A loop proline, flanked by a tryptophan and a glycine, sits within the site examined here on a DUF3293 domain-containing protein from Burkholderiales. The binder is a nanobody, numbered sequentially along its chain rather than by an antibody scheme. All structures and binding effects are computed, not measured.

Target sequence: MWLLEEQPSRQRQPSPQPEGFLLPESAISPSLIQAYLAADYRVDAELPFTLKVGVFSEPLAHLLQRHQSDCAAYLTACNPLGRDVGDIENAARQAELSRELKGRSLRFIDGVGLDSQSEETQKWPGEVSFLVLGLSLEASRALGRKHEQNALIWCGKDAVPQLVLLR

Starting nanobody: EVQLVESGGGLVQPGGSLRLSCAASGRTFSLYSFGWFRQAPGQEREFVALIFYSGSLTDYSDSAKGRFTISRDNAKNTVYLQMNSLKPEDTGVYFCAAGRLGSKKWDYWGQGTQVTVSS

This is the structural model for those sequences.
């Protein structure tokens, strides 16, 4: 999953040399992690709802019970490693993810990840995502890494979404 | 490139209704989220309504909730804004905007259509 809030002042360059000049090579930046923690994870269910990291979701709990699922993942194949790859590639990536989920007979619901923008005067369209019921934590990690994502959101039976870092 | 053309604006009395249309051309319509924005003279452009690419998830400003309805017709490549119970405060130029999948900004904008609510 990726929120495009952060334009890295840096790029990731190959590390061709000994130490001393291509630092920092790192996991996900702290500011990007904070953006993921603060984001809105919209779910386009029959009665739409929003997930927040660390906050119990009564609608999600009801959805899990209704479908007899012990867990859920919120993820996307868009914008691998947080890079804006454009709408054509993003559509192809999301279609591939959809096919994989259907091939596993998993139920999933459309969603949109949005930056938290309190006090902003402008709205923006967000990042297409899926809420996938019954996708275990390990299967979620594997799928997120396959699609080159920095992170995903996952919950167990308690319906409290958690941020899962993949790097 | 996507081109957006708004229509349906005009002069209407308070309490009246208008339906704005936004015709989109150039690229696959179903891959975009769409928004309506408005701007009164001397004011900043403000958000009115948003419909996501999926078609059923929408969002509205506080001033639009309960009075305005955004919808889309993928077969006609058109987005609509049904505006009911119009007030003088709704007067302004209304712009349609489109955002690509995965974008955090509105990539394309129309030129706008004037809505005037006046006795």
């Amino acid at each position: 999953m990726w929120l495009l809030e952060e334009q890295p002042s840096r790029q990731r360059q190959p590390s061709p040399q000994p130490e001393g000049f291509l630092l920092p090579e790192s996991a996900i930046s702290p500011s990007l992690i904070q953006a993921y923690l603060a984001a809105d994870y919209r779910v386009d269910a029959e009665l739409p709802f929003t997930l927040k990291v660390g906050v119990f979701s009564e609608p999600l709990a009801h959805l899990l019970q209704r479908h007899q699922s012990d867990c859920a993942a919120y993820l996307t194949a868009c914008n691998p490693l947080g890079r804006d790859v454009g709408d054509i590639e993003n559509a192809a990536r999301q279609a591939e993810l959809s096919r994989e989920l259907k091939g596993r007979s998993l139920r999933f619901i459309d969603g949109v990840g949005l930056d938290s923008q309190s006090e902003e005067t402008q709205k923006w369209p967000g990042e297409v995502s899926f809420l996938v019921l019954g996708l275990s934590l390990e299967a979620s990690r594997a799928l997120g890494r396959k699609h080159e994502q920095n992170a995903l959101i996952w919950c167990g039976k308690d319906a409290v979404p958690q941020l899962v870092l993949l790097r | 490139e996507v081109q957006l053309v708004e229509s349906g604006g005009g002069l209407v009395q308070p309490g009246g209704s208008l339906r704005l249309s936004c015709a989109a051309s150039g690229r696959t319509f179903s891959l975009y989220s769409f928004g309506w924005f408005r701007q009164a003279p001397g004011q900043e452009r403000e958000f009115v309504a948003l419909i996501f690419y999926s078609g059923s998830l929408t969002d509205y400003s506080d001033s639009a909730k309960g009075r305005f309805t955004i919808s889309r017709d993928n077969a006609k490549n058109t987005v609509y804004l049904q505006m009911n119970s119009l007030k003088p405060e709704d007067t302004g130029v209304y712009f349609c905007a489109a955002g690509r999948l995965g974008s955090k900004k509105w990539d394309y904008w129309g030129q706008g259509t004037q809505v005037t609510v006046s006795s």

The nanobody's CDR2 lies against the target's strands around R42 and V112, its CDR3 meets the loop carrying that proline, P125, and its CDR1 reaches the helix at target D87. Each mutant is compared with the working design, the best nanobody so far.

S56Y replaces a CDR2 serine that hydrogen-bonds to target D44. Built from the starting design, this mutant is predicted to be a much weaker binder. It has no reliable modelled placement, though a plausible explanation is that a tyrosine ring is too bulky this close to D44.

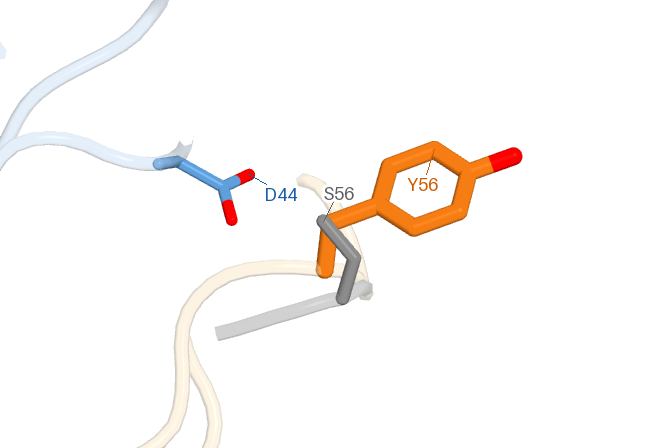
S56Y beside target D44, with the old side chain gray, the new one orange and target residues blue. In every panel, a dashed line is a polar contact in that particular model; the text goes by what most predictions agree on, which may be fewer bonds.

G99A adds a methyl group to a CDR3 glycine that only grazes target P125. Carrying it, the nanobody is expected to attach about as firmly as before, so the glycine stays. The alanine rests on P125 and binder L101 gains contact with target D87, while binder R27 loses its salt bridge to D87. There seems to be room for a methyl, but no net reward.

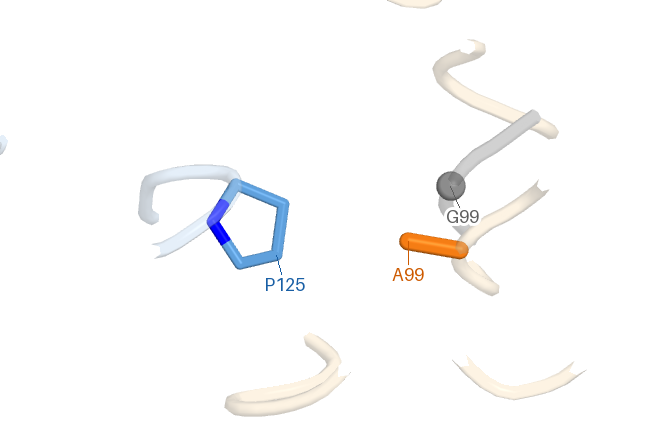
G99A and target P125.

L57R alters a CDR2 leucine nestled among target R42, D44, P48 and V112. The mutation decreases predicted affinity and leaves the pose uncertain. Arginine could pair with D44, but it probably fits the nonpolar P48 and V112 poorly and brings positive charge toward R42.

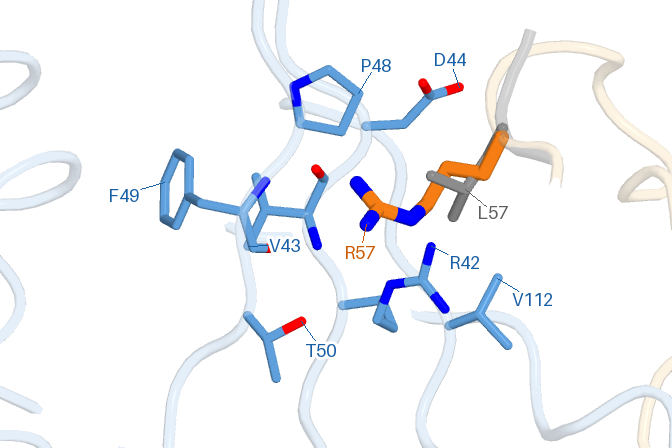
L57R laid onto the earlier design's pose, with target R42, D44, P48 and V112 among the residues drawn.

R27I removes a CDR1 arginine that forms a salt bridge with target D87 and lies against I88. The modelled complex appears less stable than the working design's, and no dependable pose emerges. A short, branched side chain may suit this partly charged surface poorly. The salt bridge alone is a doubtful explanation, since G99A loses it at no net cost.

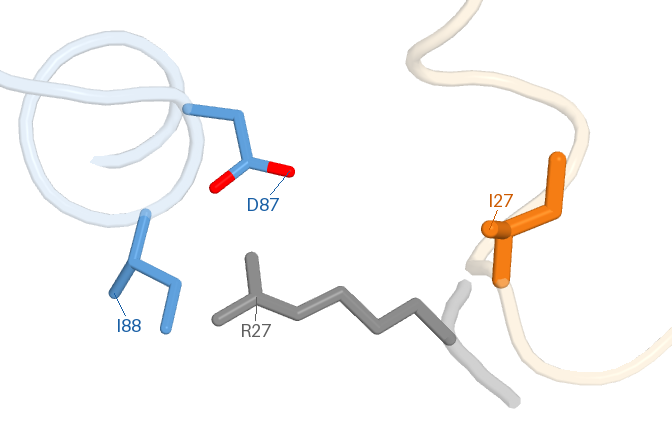
R27I near target D87 and I88.

F52M changes the CDR2 phenylalanine that covers target V112, L114 and P125. The mutant is computed to be by far the weaker binder, and its position on the target is unresolved. Methionine is also hydrophobic, so this patch probably needs the broad, rigid face of a ring.

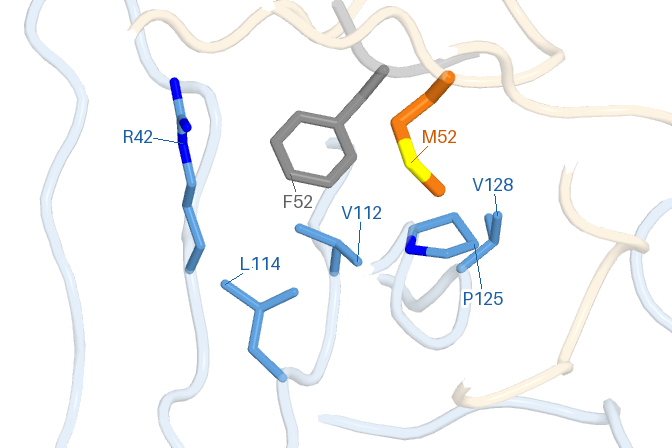
F52M with target R42, V112, L114, P125 and V128.

Y53D swaps the neighbouring tyrosine, which leans on target V128, for aspartate. With it, the nanobody is expected to attach far less firmly. No convincing pose is found, but the likely costs are the loss of a ring against V128 and a new negative charge near target D110.

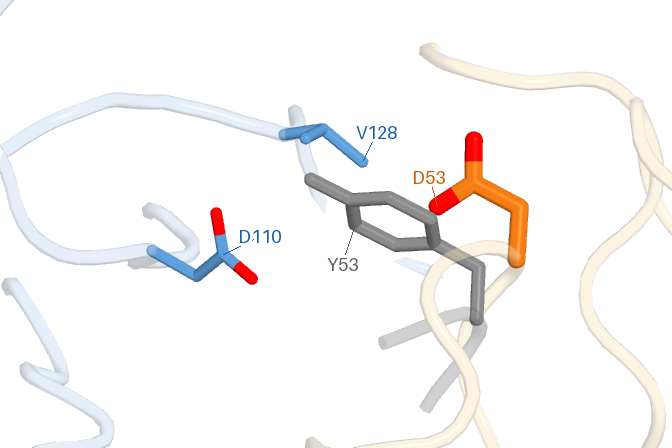
Y53D with target D110 and V128.

S103F enlarges a CDR3 serine that brushes target P125 and G126. Predicted affinity falls, and the mutant cannot be placed with any certainty. The ring may crowd the target or disturb the shape of CDR3; a lightly contacting residue does not necessarily have a pocket beside it.

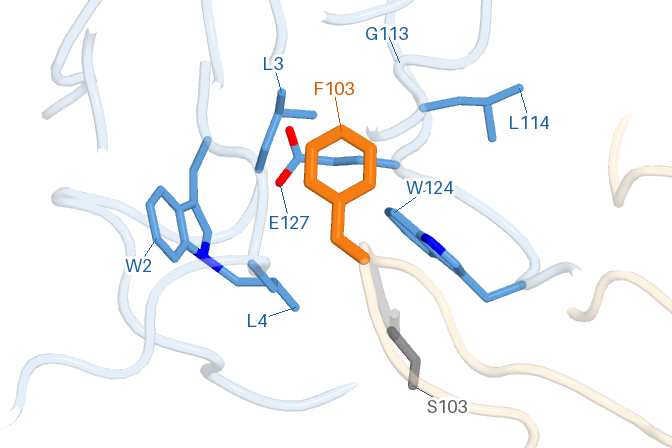
S103F laid onto the earlier design's pose, with target W2, L4, W124 and E127 among the residues drawn.

R100S shortens a CDR3 arginine that forms a salt bridge with target D84 and lies against D87. The computed complex appears far more stable, and this mutant becomes the working design. Serine gives up the salt bridge but still touches D87. Elsewhere, binder L50, Y53 and S54 gain packing against target K123, D110 and D44, respectively. Removing the long side chain may let CDR2 settle more closely, which could outweigh an exposed salt bridge competing with water.

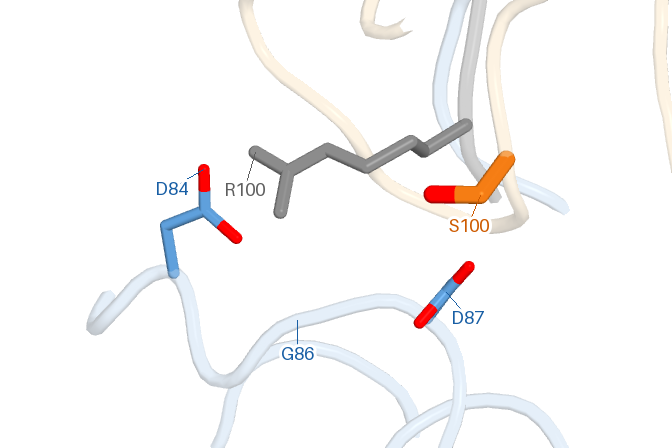
R100S with target D84, G86 and D87.

F52Y adds a hydroxyl to the ring lying over target V112, L114 and P125. Built on R100S, this mutant is predicted to be the stronger binder and is carried forward. Tyrosine keeps all three contacts, consistent with the need for a ring that F52M suggests, while binder R27 loses its salt bridge to target D87. No new hydrogen bond appears, so the contacts do not explain the gain.

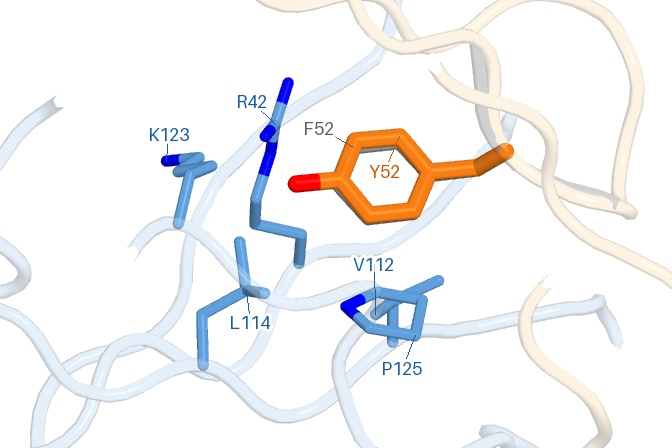
F52Y with target R42, V112, L114, K123 and P125.

L50I reshapes a CDR2 leucine in light contact with target K123, W124 and P125. The nanobody is expected to hold on with roughly equal firmness, and leucine is retained. Isoleucine skims the same residues, and binder S33 gains a hydrogen bond to the backbone of P125. Either aliphatic shape seems adequate here.

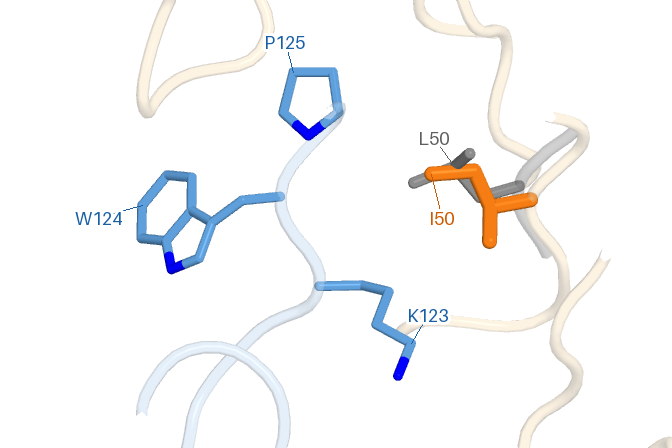
L50I beside target K123, W124 and P125.

S56G removes the side chain of a serine that, in the working design, hydrogen-bonds to target D44 through its backbone. The mutation increases predicted affinity and joins R100S and F52Y. Glycine keeps the backbone bond, and the binder's framework residues F47 and S61 gain contact with target E120. Taken with S56Y, this suggests that the position works through its backbone and benefits from minimal bulk or greater freedom to turn.

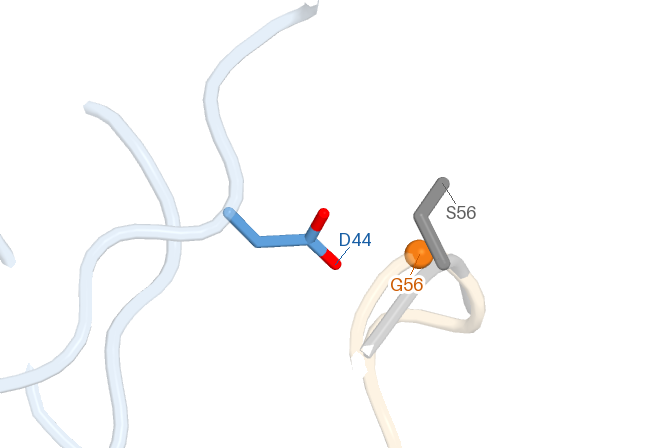
S56G and target D44.

L57R, now made in this triple mutant, again replaces the leucine held among target R42, D44, P48 and V112. The modelled complex appears far less stable than the working design's. Arginine does form a salt bridge with D44, but it loses the other three contacts. Binder Y52 also comes away from target L114 and P125, and binder Y53 from target D110. One charge pair apparently cannot replace a leucine that helps seat the whole loop.

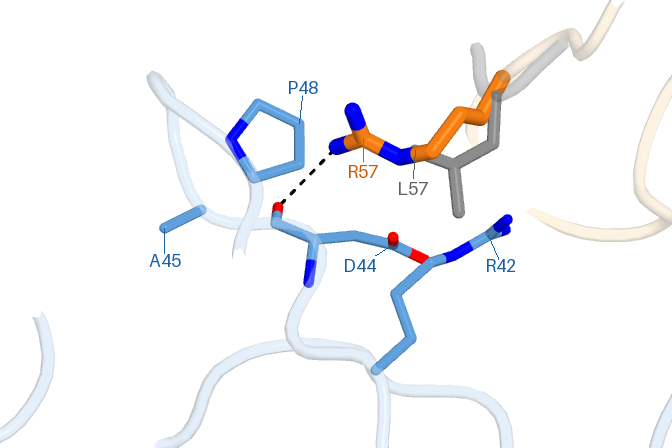
L57R, with the old binder laid onto the new pose, beside target R42, D44, A45 and P48.

L50K puts a lysine in place of the leucine skimming target K123, W124 and P125. This mutant is predicted to be the weaker binder. The lysine hydrogen-bonds to the backbone of W124, and binder S33 to that of P125. However, binder D59 loses its packing and salt bridge with K123, and binder F47 leaves target E120. Since isoleucine is tolerated, the likely problem is a long, positively charged side chain beside K123.

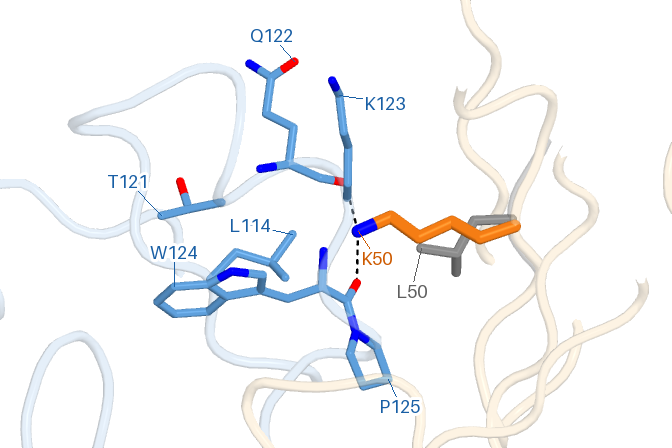
L50K with target residues including K123, W124 and P125.

G99L places a leucine at the glycine that grazes target P125. With it, the nanobody is expected to attach much less firmly. The leucine packs against P125, as does binder L50, and binder L101 gains a backbone hydrogen bond to target N90. Yet binder F47, S61 and D62 all lose contact with target E120. Where alanine fits, leucine probably acts as a wedge and shifts the framework away.

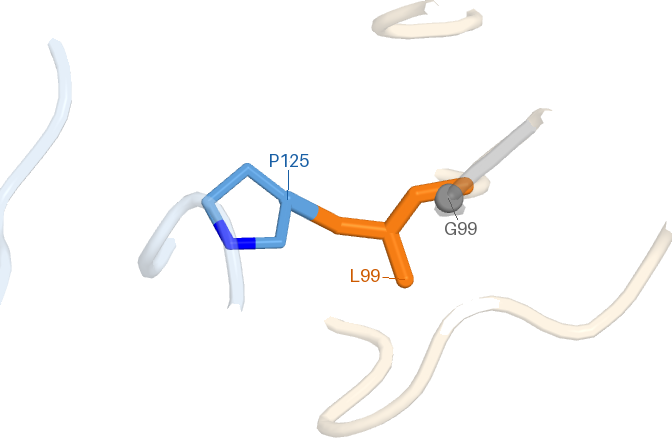
G99L and target P125.

G55L enlarges a CDR2 glycine at the fringe of target D44. The mutation lowers predicted affinity. Leucine lies against target D44 and D110, and binder S33 hydrogen-bonds to the backbone of target P125. Binder Y53 gains packing and a hydrogen bond at target G126, but loses its contact with D110 and its bonds to the backbone of G111 and S129. A greasy side chain between two carboxylates is probably a poor trade for that arrangement.

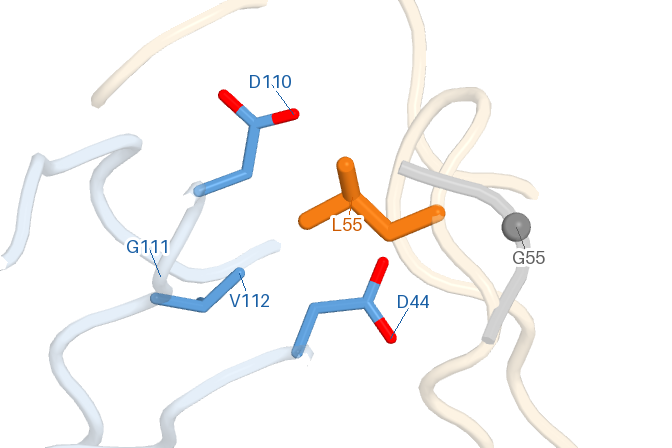
G55L with target D44, D110, G111 and V112.

The best design overall carries R100S, F52Y and S56G. It is predicted to bind far better than the starting nanobody, with a confidently modelled interface.

Final nanobody: EVQLVESGGGLVQPGGSLRLSCAASGRTFSLYSFGWFRQAPGQEREFVALIYYSGGLTDYSDSAKGRFTISRDNAKNTVYLQMNSLKPEDTGVYFCAAGSLGSKKWDYWGQGTQVTVSS

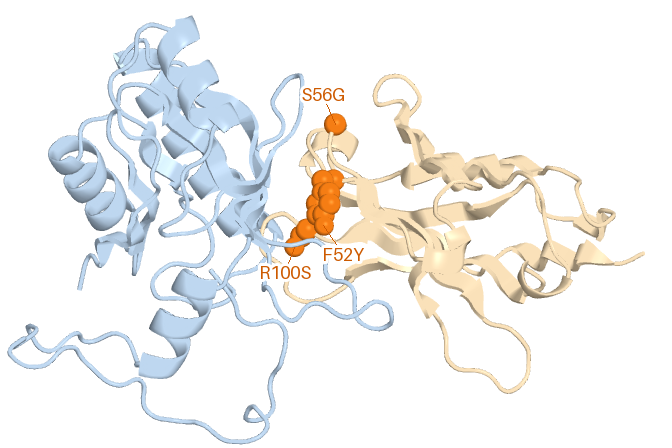
The final complex, with the target pale blue, the binder pale orange and the side chains that differ from the start as orange spheres.

For this target, the predictions favor an interface centred on CDR2. That means an aromatic ring at binder position 52, preferably tyrosine, over target V112, L114 and P125, with binder Y53 against target V128 and binder L57 reaching target P48 and V112. In the final model, binder D59 pairs with target R42 and K123, and binder W106 rests on target W124 and P125, although neither is tested by mutation.

Around these anchors, the predictions favor small residues in the binder: glycine at 55 and 56 beside target D44, glycine or alanine at 99, and serine at 100 and 103. Position 50 accepts leucine or isoleucine, and arginine fares better than isoleucine at 27. They argue against bulk at 55, 56, 99 and 103, positive charge at 50 and 57, and negative charge at 53, even when the new side chain makes a contact of its own.